# Mutations at the interface of a nanobody with an N-acetyltransferase

The target was an N-acetyltransferase from Lactobacillaceae.

Target sequence: MTLKAQLAAYTTITTERLTLRPVTLADAADIYAYLRDEETVKFISVPPAKSIEDVIENSIKSYFMLNPLGKWGIEYAGKLVGTIDLRLDDNNRSAEIGYVLNQAYWGQGIMPEAANAIVQLGFEKLNLVRIHAEHDVLNPKSGRVMIKIGMQREGIALKSLIVKGIVSDTVQYAITDEMYANYKLM

Starting nanobody binder (VHH, numbered sequentially along the chain): EVQLVESGGGLVQPGGSLTLSCAASGSNFSDYRMAWYRQAPGKKRELVAGIFGSGVAVYMDSVKGRFTISRDNAKNSVYLQMNSLRAEDTAVYYCAAKKVLDSRLGKPYDYWGQGTLVTVSS

Backbone model:
Amino acid sequence: MTLKAQLAAYTTITTERLTLRPVTLADAADIYAYLRDEETVKFISVPPAKSIEDVIENSIKSYFMLNPLGKWGIEYAGKLVGTIDLRLDDNNRSAEIGYVLNQAYWGQGIMPEAANAIVQLGFEKLNLVRIHAEHDVLNPKSGRVMIKIGMQREGIALKSLIVKGIVSDTVQYAITDEMYANYKLM
Amino acid sequence: EVQLVESGGGLVQPGGSLTLSCAASGSNFSDYRMAWYRQAPGKKRELVAGIFGSGVAVYMDSVKGRFTISRDNAKNSVYLQMNSLRAEDTAVYYCAAKKVLDSRLGKPYDYWGQGTLVTVSS
């Protein structure tokens, strides 16, 4: 059974404050609230959303609903406040984690709480050996989440990302199964 | 919820071996990370070894190479094989469990057995 097929058992995950669940059309207004903001989307691959209809067609239908496994909306207090995804590399038993959070909800530990659940899923249910993440060198806040979930900085990859025509250096982070075991079991 | 019962403790001479067992009752045993802790007289309870449902394991430095944690998910059991036992291994040994992806607040482990005494003495 592929890792992607195993993800079908984990489309909804609850934490202390959060429900990680599939994104639906009903989430369009909440997603638009943060995807329209230029600062929020500065370091992600999508341009600022023009309308709720733009979110429906170019985010929800074309990305979240087209390939829903490994992609979760982050529900907090009845609102969808962000998204987190786990992009699998089945042959290497590894994955990349990515996320975005509505700026109004920053500073409350929401993304570390969501990311910890996804990392736990990856190592303890999917038996991954490695989960990695990267961020633009100019976006150090994303690196704080990576540190809080036990990742180790591996270095800087020069000219490793082109987003909206801009070439960027990225900071590379990873956590292995043994690092995770020490972090959780010790 | 899961209930844990340890067995296999006893008196053993230095250099000897002993196998501890922990039987778990309840559903979905593979959903639990498991551990052995120990508490010697006058000391804090300490982690000895831990194991994920996958079989990935960790050990405290002083038992590495001498102790082996394992699990049999079909038998709802976790084991601690203890070899080359020393006087400092004398303690009450506890089995502990935490359900993976459980949203409940709590300590690193929510379920504990009653313990089994291991005495290493000449």

All structures and outcomes were computed by modelling and scoring the interface, and none was confirmed by experiment.

## Step 1. Binder positions 100 and 101

With histidine in place of Val100 and threonine in place of Leu101, the binder was predicted to bind far worse than the starting design, which remained the reference. In the reference's CDR3, Val100 rested against target Gln120, Glu124 and Lys125. Leu101 sat among target Tyr10, Ala117, Gln120, Leu121 and Lys125, and its backbone formed a hydrogen bond to Gln120. The variant could not be placed reliably, possibly because polar side chains fitted this partly hydrophobic site poorly.

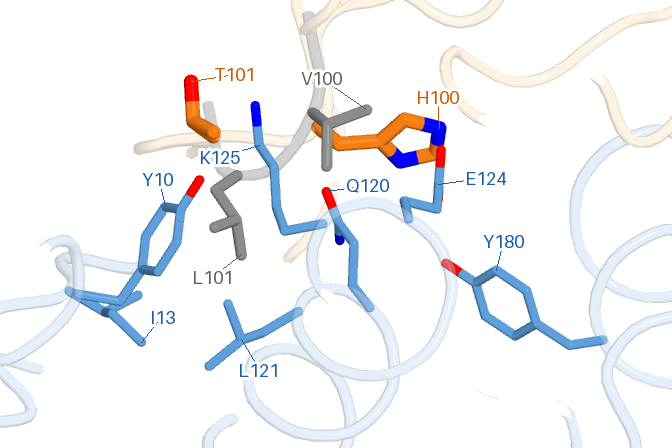
Histidine in place of Val100 and threonine in place of Leu101, overlaid on the reference pose near target Tyr10, Gln120 and Lys125, with old side chains gray, new ones orange and target residues blue. In every panel, a dashed line is a polar contact in that particular model; the discussion ignores those that don't recur across predictions.

## Step 2. Binder positions 33 and 101

Alanine in place of Arg33 and tyrosine in place of Leu101 made the modelled interface deteriorate sharply, and both were discarded. Arg33, in CDR1, had formed a salt bridge with target Glu124 and lain against target Leu185. Alanine has neither the charge nor the reach for this role, while a tyrosine ring may have been too bulky for the leucine site. No dependable complex emerged to test either explanation.

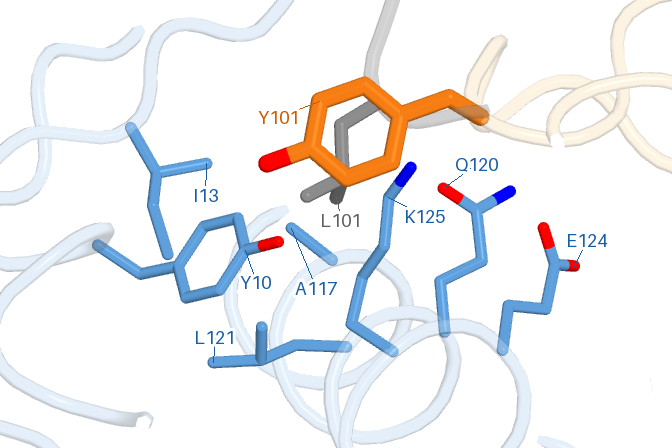
Tyrosine in place of Leu101, with target Tyr10, Ala117, Gln120 and Leu121.

## Step 3. Binder positions 52, 100 and 103

This step combined asparagine in place of Phe52, tyrosine in place of Val100 and asparagine in place of Ser103. The variant was far inferior by the score, so the reference stood. Phe52, in CDR2, had covered target Glu124, Tyr180, Ala181 and Leu185, and Ser103 had met target Thr15. A small amide plausibly covered the largely nonpolar patch poorly, and tyrosine may have crowded position 100, but the variant's position on the target was uncertain.

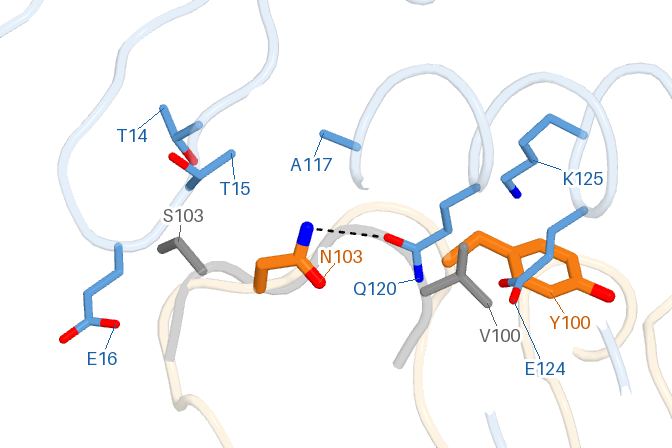
Asparagine in place of Ser103 and tyrosine in place of Val100, with target Thr15, Gln120, Glu124 and Lys125.

## Step 4. Binder positions 31, 56 and 100

Glutamate in place of Asp31, leucine in place of Val56 and alanine in place of Val100 gave much weaker predicted binding and were not kept. Asp31, in CDR1, had formed a salt bridge with target Lys125, whereas Val56, in CDR2, only grazed target Asp177 and Ala181. Each mutation preserved chemical character but changed length, which suggested that size mattered at one or more of these sites. The model gave no trustworthy arrangement to show which.

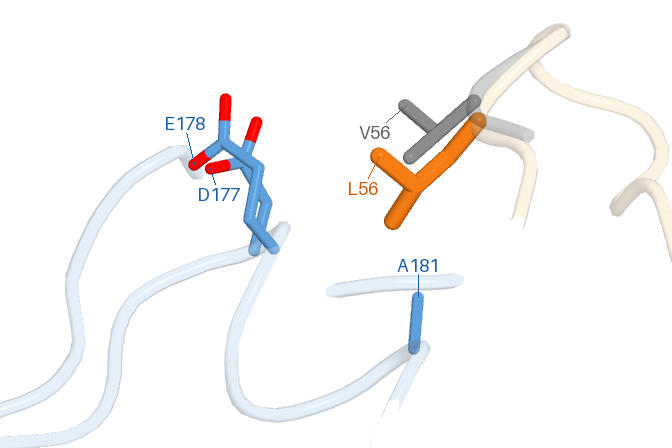
Leucine in place of Val56, with target Asp177, Glu178 and Ala181.

## Step 5. Binder positions 58, 100 and 105

The binder received glycine in place of Val58, glutamate in place of Val100 and histidine in place of Leu105. It was predicted to bind much worse, and the reference was retained. Val58, in CDR2, had nestled against target Ala181, Asn182, Leu185 and Met186, and Leu105, in CDR3, against target Glu16. The new contacts were unresolved, but glycine leaves no side chain for packing, and glutamate may have been repelled by target Glu124.

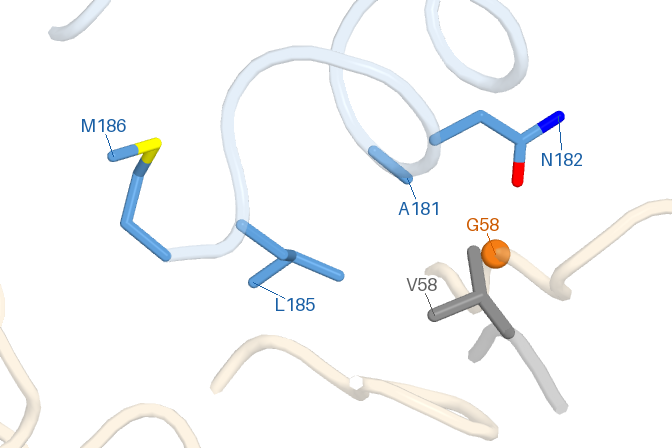
Glycine in place of Val58, with target Ala181, Asn182, Leu185 and Met186.

## Step 6. Binder positions 58 and 109

With isoleucine in place of both Val58 and Tyr109, the modelled interface deteriorated greatly, and the variant was set aside. Tyr109, in CDR3, had made only marginal contact with target Leu185, and isoleucine adds just one carbon to valine, yet no clear binding mode remained. A tight fit at position 58 or a need for a ring at 109 could each account for this.

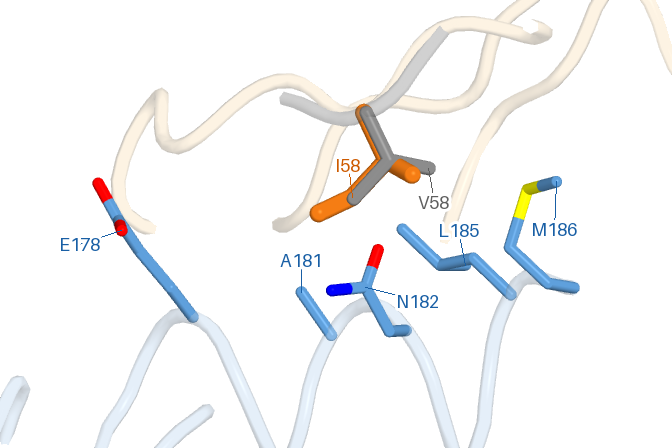
Isoleucine in place of Val58, overlaid on the reference pose beside target Ala181, Asn182, Leu185 and Met186.

## Step 7. Binder positions 51 and 105

Leucine in place of Ile51 and tyrosine in place of Leu105 produced a design far inferior by the score, leaving the reference unchanged. Ile51, in CDR2, had scarcely reached target Leu185, and Leu105 had leaned on target Glu16. These modest contacts did not explain so large a loss, and the variant could not be positioned with any certainty.

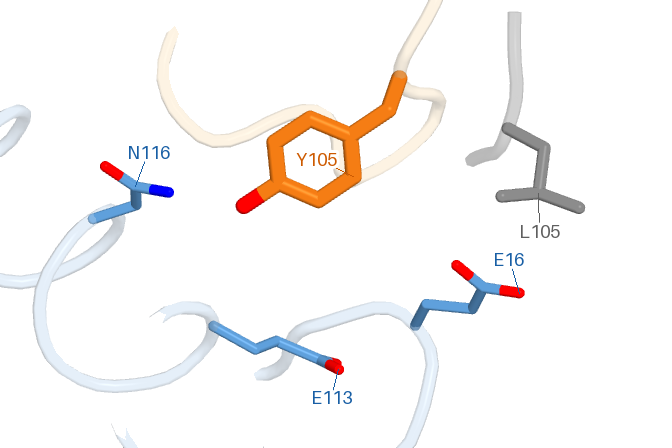
Tyrosine in place of Leu105, overlaid on the reference pose with target Glu16, Glu113 and Asn116.

## Step 8. Binder positions 52, 54 and 101

Tyrosine in place of Phe52, arginine in place of Ser54 and valine in place of Leu101 were tested together. Predicted binding was far weaker, and none was carried forward. Ser54, in CDR2, had only brushed target Asn127. Valine may have been too short to fill the site by target Tyr10 and Leu121, while the other mutations added bulk and polarity to CDR2. No reliable geometry was available to check these ideas.

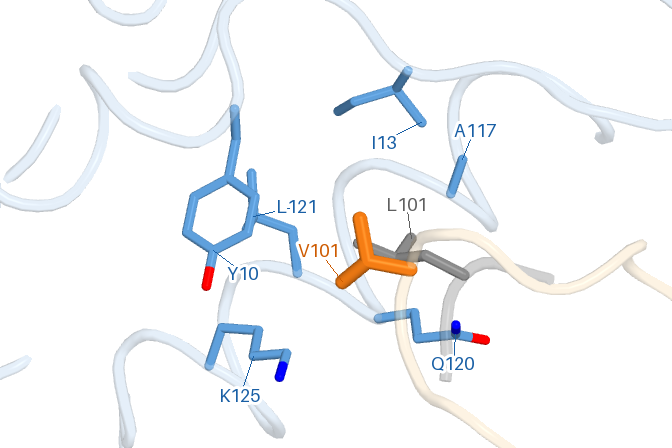
Valine in place of Leu101, with target Tyr10, Ala117, Gln120 and Leu121.

## Step 9. Binder positions 50, 101 and 105

A variant with tryptophan in place of Gly50, asparagine in place of Leu101 and valine in place of Leu105 was predicted to bind far worse and was dropped. Gly50, in CDR2, had lain just within reach of target Leu185, where there may have been no room for an indole ring. Asparagine resembles leucine in size but is costly to bury among nonpolar groups. Both readings were tentative, since the complex was poorly defined.

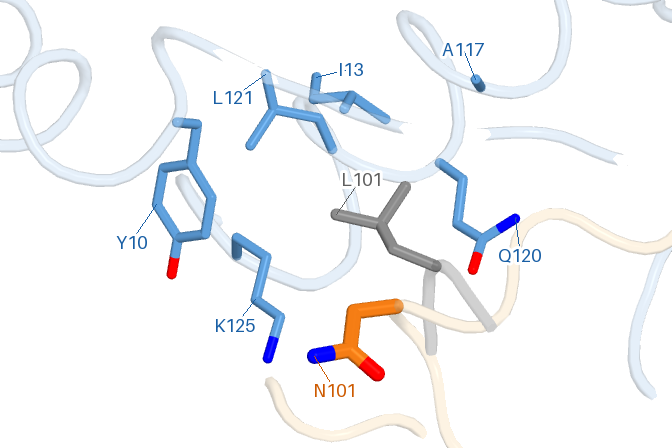
Asparagine in place of Leu101, overlaid on the reference pose among target Tyr10, Ala117, Gln120 and Leu121.

## Step 10. Binder positions 52 and 105

With leucine in place of Phe52 and arginine in place of Leu105, the modelled interface improved greatly, and this design became the reference. Leu52 kept the ring's contacts with target Glu124, Tyr180, Ala181 and Leu185, and Arg105 lay against target Glu16 as leucine had. Binder Val56 gained packing against target Glu178. A smaller hydrophobic residue at 52 may have let CDR2 settle closer, and a positive charge probably suited the acidic Glu16, but neither mutation was tested alone.

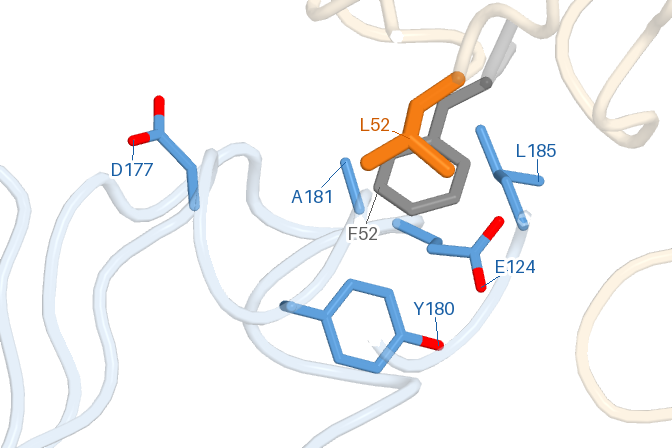
Leucine in place of Phe52, with target Glu124, Tyr180, Ala181 and Leu185.

## Step 11. Binder positions 33, 54 and 59

Histidine in place of Arg33, asparagine in place of Ser54 and histidine in place of Tyr59 were far inferior by the score to the new reference, which was kept. Arg33 had provided a salt bridge to target Glu124 and a hydrogen bond to target Gln120, despite lying near the like charge of target Lys184. His33 hydrogen-bonded to Glu124 but lost the ion pair and the link to Gln120. His59 lost a faint contact with target Met186.

Asn54 gained hydrogen bonds to target Asn127 and the backbone of target Phe123, and binder Met60, Lys98 and Val100 also made new contacts. However, binder Leu52 lost its packing against target Glu124, as did binder Val56 against target Asp177 and Glu178. The added hydrogen bonds apparently did not offset these losses.

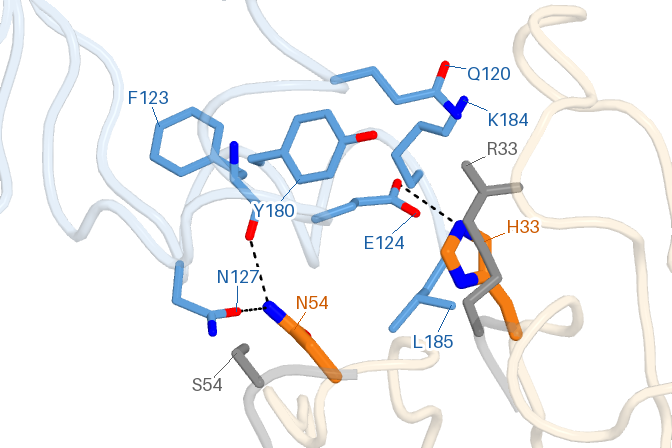
Histidine in place of Arg33 and asparagine in place of Ser54, with target Gln120, Phe123, Glu124, Asn127 and Lys184.

## Step 12. Binder positions 31 and 52

Threonine in place of Asp31 and isoleucine in place of Leu52 weakened predicted binding and were not adopted. Neutral Thr31 gave up the salt bridge to target Lys125 and hardly reached that residue. Ile52 still met target Glu124 and Leu185 but no longer Tyr180 or Ala181, suggesting that branching next to the backbone suited this patch less well. Either loss could have been responsible.

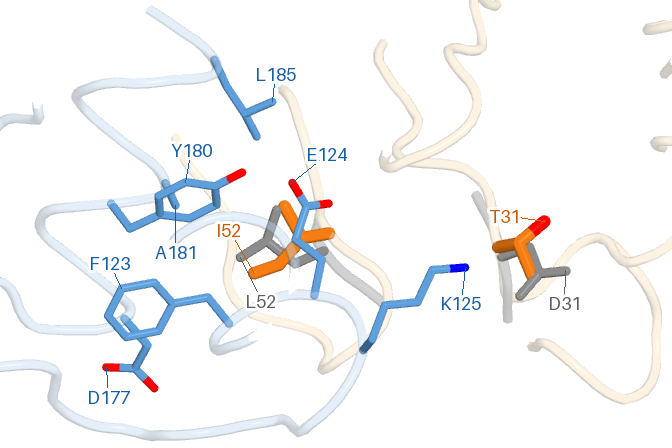
Isoleucine in place of Leu52 and threonine in place of Asp31, with target Glu124, Lys125, Tyr180 and Ala181.

## Step 13. Binder positions 103, 107 and 109

CDR3 received proline in place of Ser103, aspartate in place of Lys107 and phenylalanine in place of Tyr109. The design was superior by the score and became the reference. Whereas serine had rested on target Thr15, Pro103 also reached Thr14 and formed a main-chain hydrogen bond with the backbone of target Glu16. Proline's rigidity may have held the loop in a suitable shape. Phe109 turned a glancing contact with target Leu185 into packing, while position 107 had no persistent contact before or after. The individual contributions were not separated.

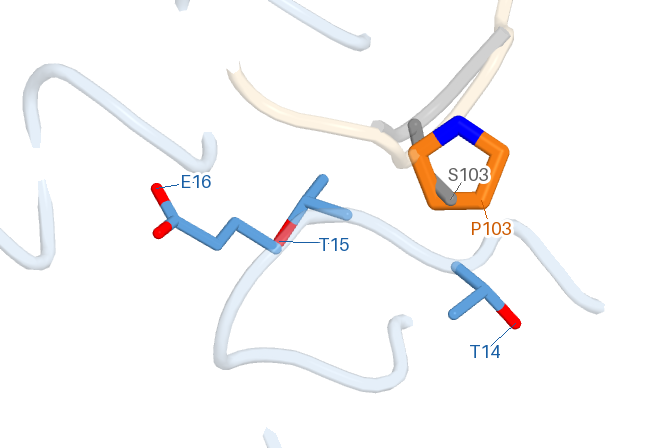
Proline in place of Ser103, with target Thr14, Thr15 and Glu16.

## Step 14. Binder positions 103 and 109

With valine in place of Pro103 and leucine in place of Phe109, the binder was predicted to bind far worse, so the reference stood. Val103 only skimmed target Thr14 and lacked the backbone bond to target Glu16, while Leu109 no longer held target Leu185. Binder Arg33 switched its hydrogen bond from target Gln120 to Tyr180, and binder Leu52 lost its packing against target Glu124. Both replacements were hydrophobic, so shape probably mattered at one or both positions.

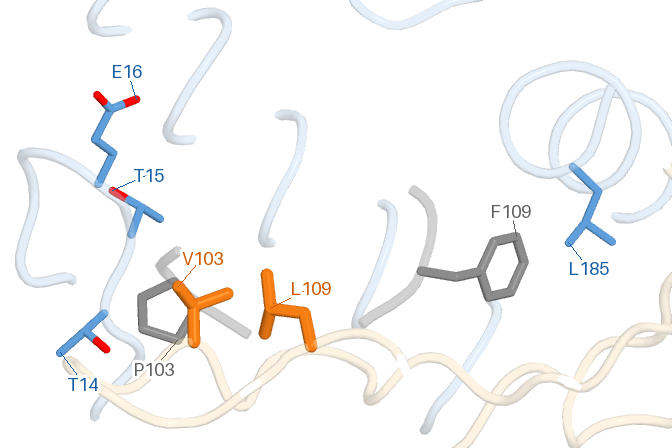
Valine in place of Pro103 and leucine in place of Phe109, with target Thr14, Thr15, Glu16 and Leu185.

## Step 15. Binder positions 100, 102 and 105

Asparagine in place of both Val100 and Asp102, with lysine in place of Arg105, made the modelled interface deteriorate sharply. The reference was retained. Asn100 traded packing against target Gln120, Glu124 and Lys125 for a hydrogen bond to Glu124, and position 102 stayed peripheral. In this reference, Arg105 both packed against target Glu16 and formed a salt bridge with it. Lys105 did neither, hinting that positive charge alone was insufficient. Binder Arg33 also lost contacts with target Gln120 and Lys184, and binder Leu52 with target Glu124.

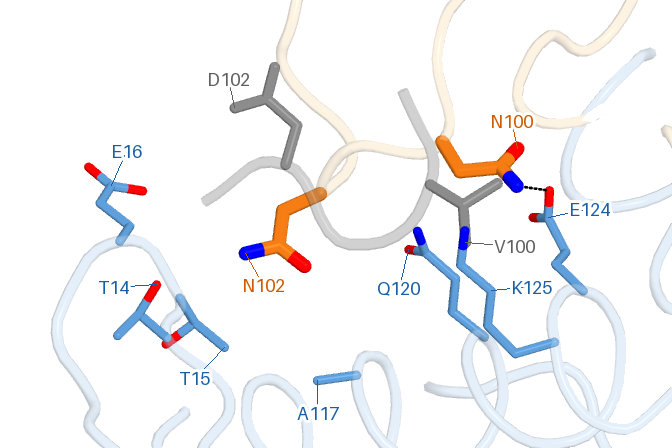
Asparagine in place of both Val100 and Asp102, with target Glu16, Gln120, Glu124 and Lys125.

## Step 16. Binder positions 58 and 105

This step paired alanine in place of Val58 with leucine in place of Arg105. Predicted binding was weaker, and neither was kept. Ala58 retained target Ala181 and Asn182 but was apparently too short to reach Leu185 and Met186. Leu105 could not form the salt bridge to target Glu16 and made no lasting contact. The backbone bond from binder Pro103 to Glu16 also disappeared, as did the packing of binder Phe109 against target Leu185.

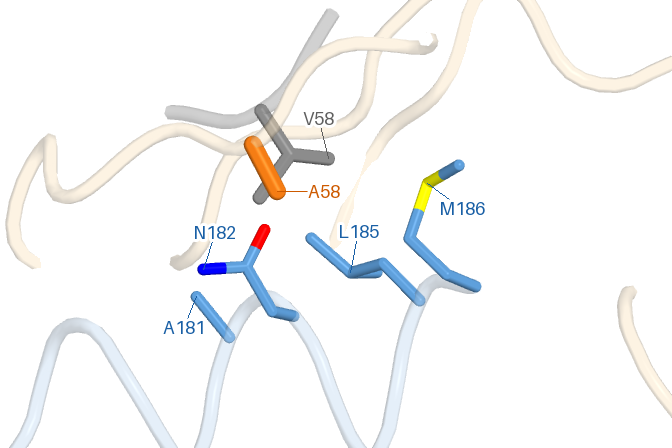
Alanine in place of Val58, with target Ala181, Asn182, Leu185 and Met186.

## Step 17. Binder positions 58, 105 and 107

A design carrying phenylalanine in place of Val58, leucine in place of Arg105 and arginine in place of Asp107 was far inferior by the score and was discarded. Phe58 touched target Asn182, Leu185 and Met186 but lost Ala181, perhaps because the ring could not sit as closely as valine. Leu105 lay against target Glu16 without a salt bridge. Position 107 remained clear of the target, so the contacts did not reveal any effect of its charge reversal.

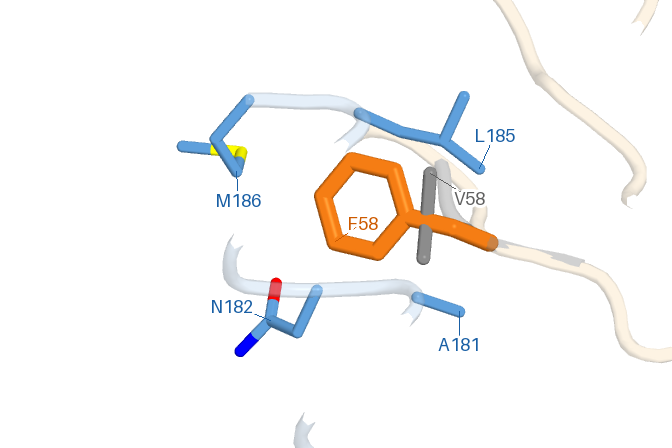
Phenylalanine in place of Val58, with target Ala181, Asn182, Leu185 and Met186.

## Step 18. Binder positions 103 and 110

With isoleucine in place of Pro103 and leucine in place of Asp110, the binder was predicted to bind worse, and the reference was unchanged. Ile103 preserved packing against target Thr14 and Thr15 but lost the backbone bond to target Glu16, consistent with a conformational role for proline. Binder Leu101 also lost its packing against target Lys125. Neither residue at CDR3 position 110 engaged the target consistently.

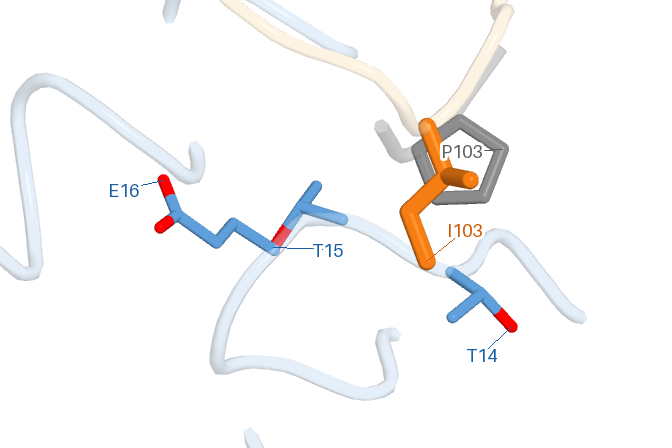
Isoleucine in place of Pro103, with target Thr14, Thr15 and Glu16.

## Best design

The best design was the reference from step 13. It carried Leu52 and Arg105 from step 10, together with Pro103, Asp107 and Phe109. Its interface was modelled with confidence, and it was predicted to bind far better than the starting nanobody.

Final sequence: EVQLVESGGGLVQPGGSLTLSCAASGSNFSDYRMAWYRQAPGKKRELVAGILGSGVAVYMDSVKGRFTISRDNAKNSVYLQMNSLRAEDTAVYYCAAKKVLDPRRGDPFDYWGQGTLVTVSS

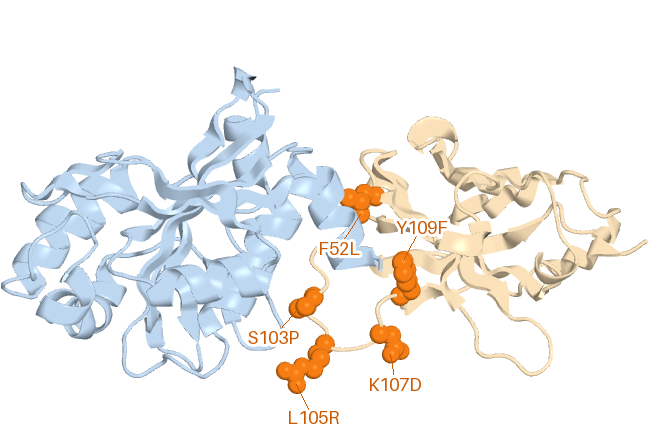
The whole final complex, with the target pale blue, the binder pale orange and the side chains that differ from the start as orange spheres.

## What this target wants from a binder

The predictions favored closely fitted hydrophobic side chains against the target's helices. Binder Val100 and Leu101 covered the surface around target Gln120, Leu121 and Lys125. Binder Leu52, Val58 and Phe109 gathered around target Leu185, flanked by framework Leu47 on target Met186 and binder Val56 on target Asp177 and Glu178.

Around this core, the model favored complementary charges: aspartate at binder position 31 for target Lys125, arginine at 33 for target Glu124, and arginine at 105 for target Glu16. At 103 it favored proline, the only residue there seen to bond with the backbone of the target loop at Glu16.

The predictions argued against polar or differently sized residues at binder positions 100 and 101, resizing Val58, removing the ring at 109, and giving up salt bridges or packing for extra hydrogen bonds. Even conservative exchanges appeared in much poorer designs. Because every step combined mutations, these preferences remain inferences from groups of changes.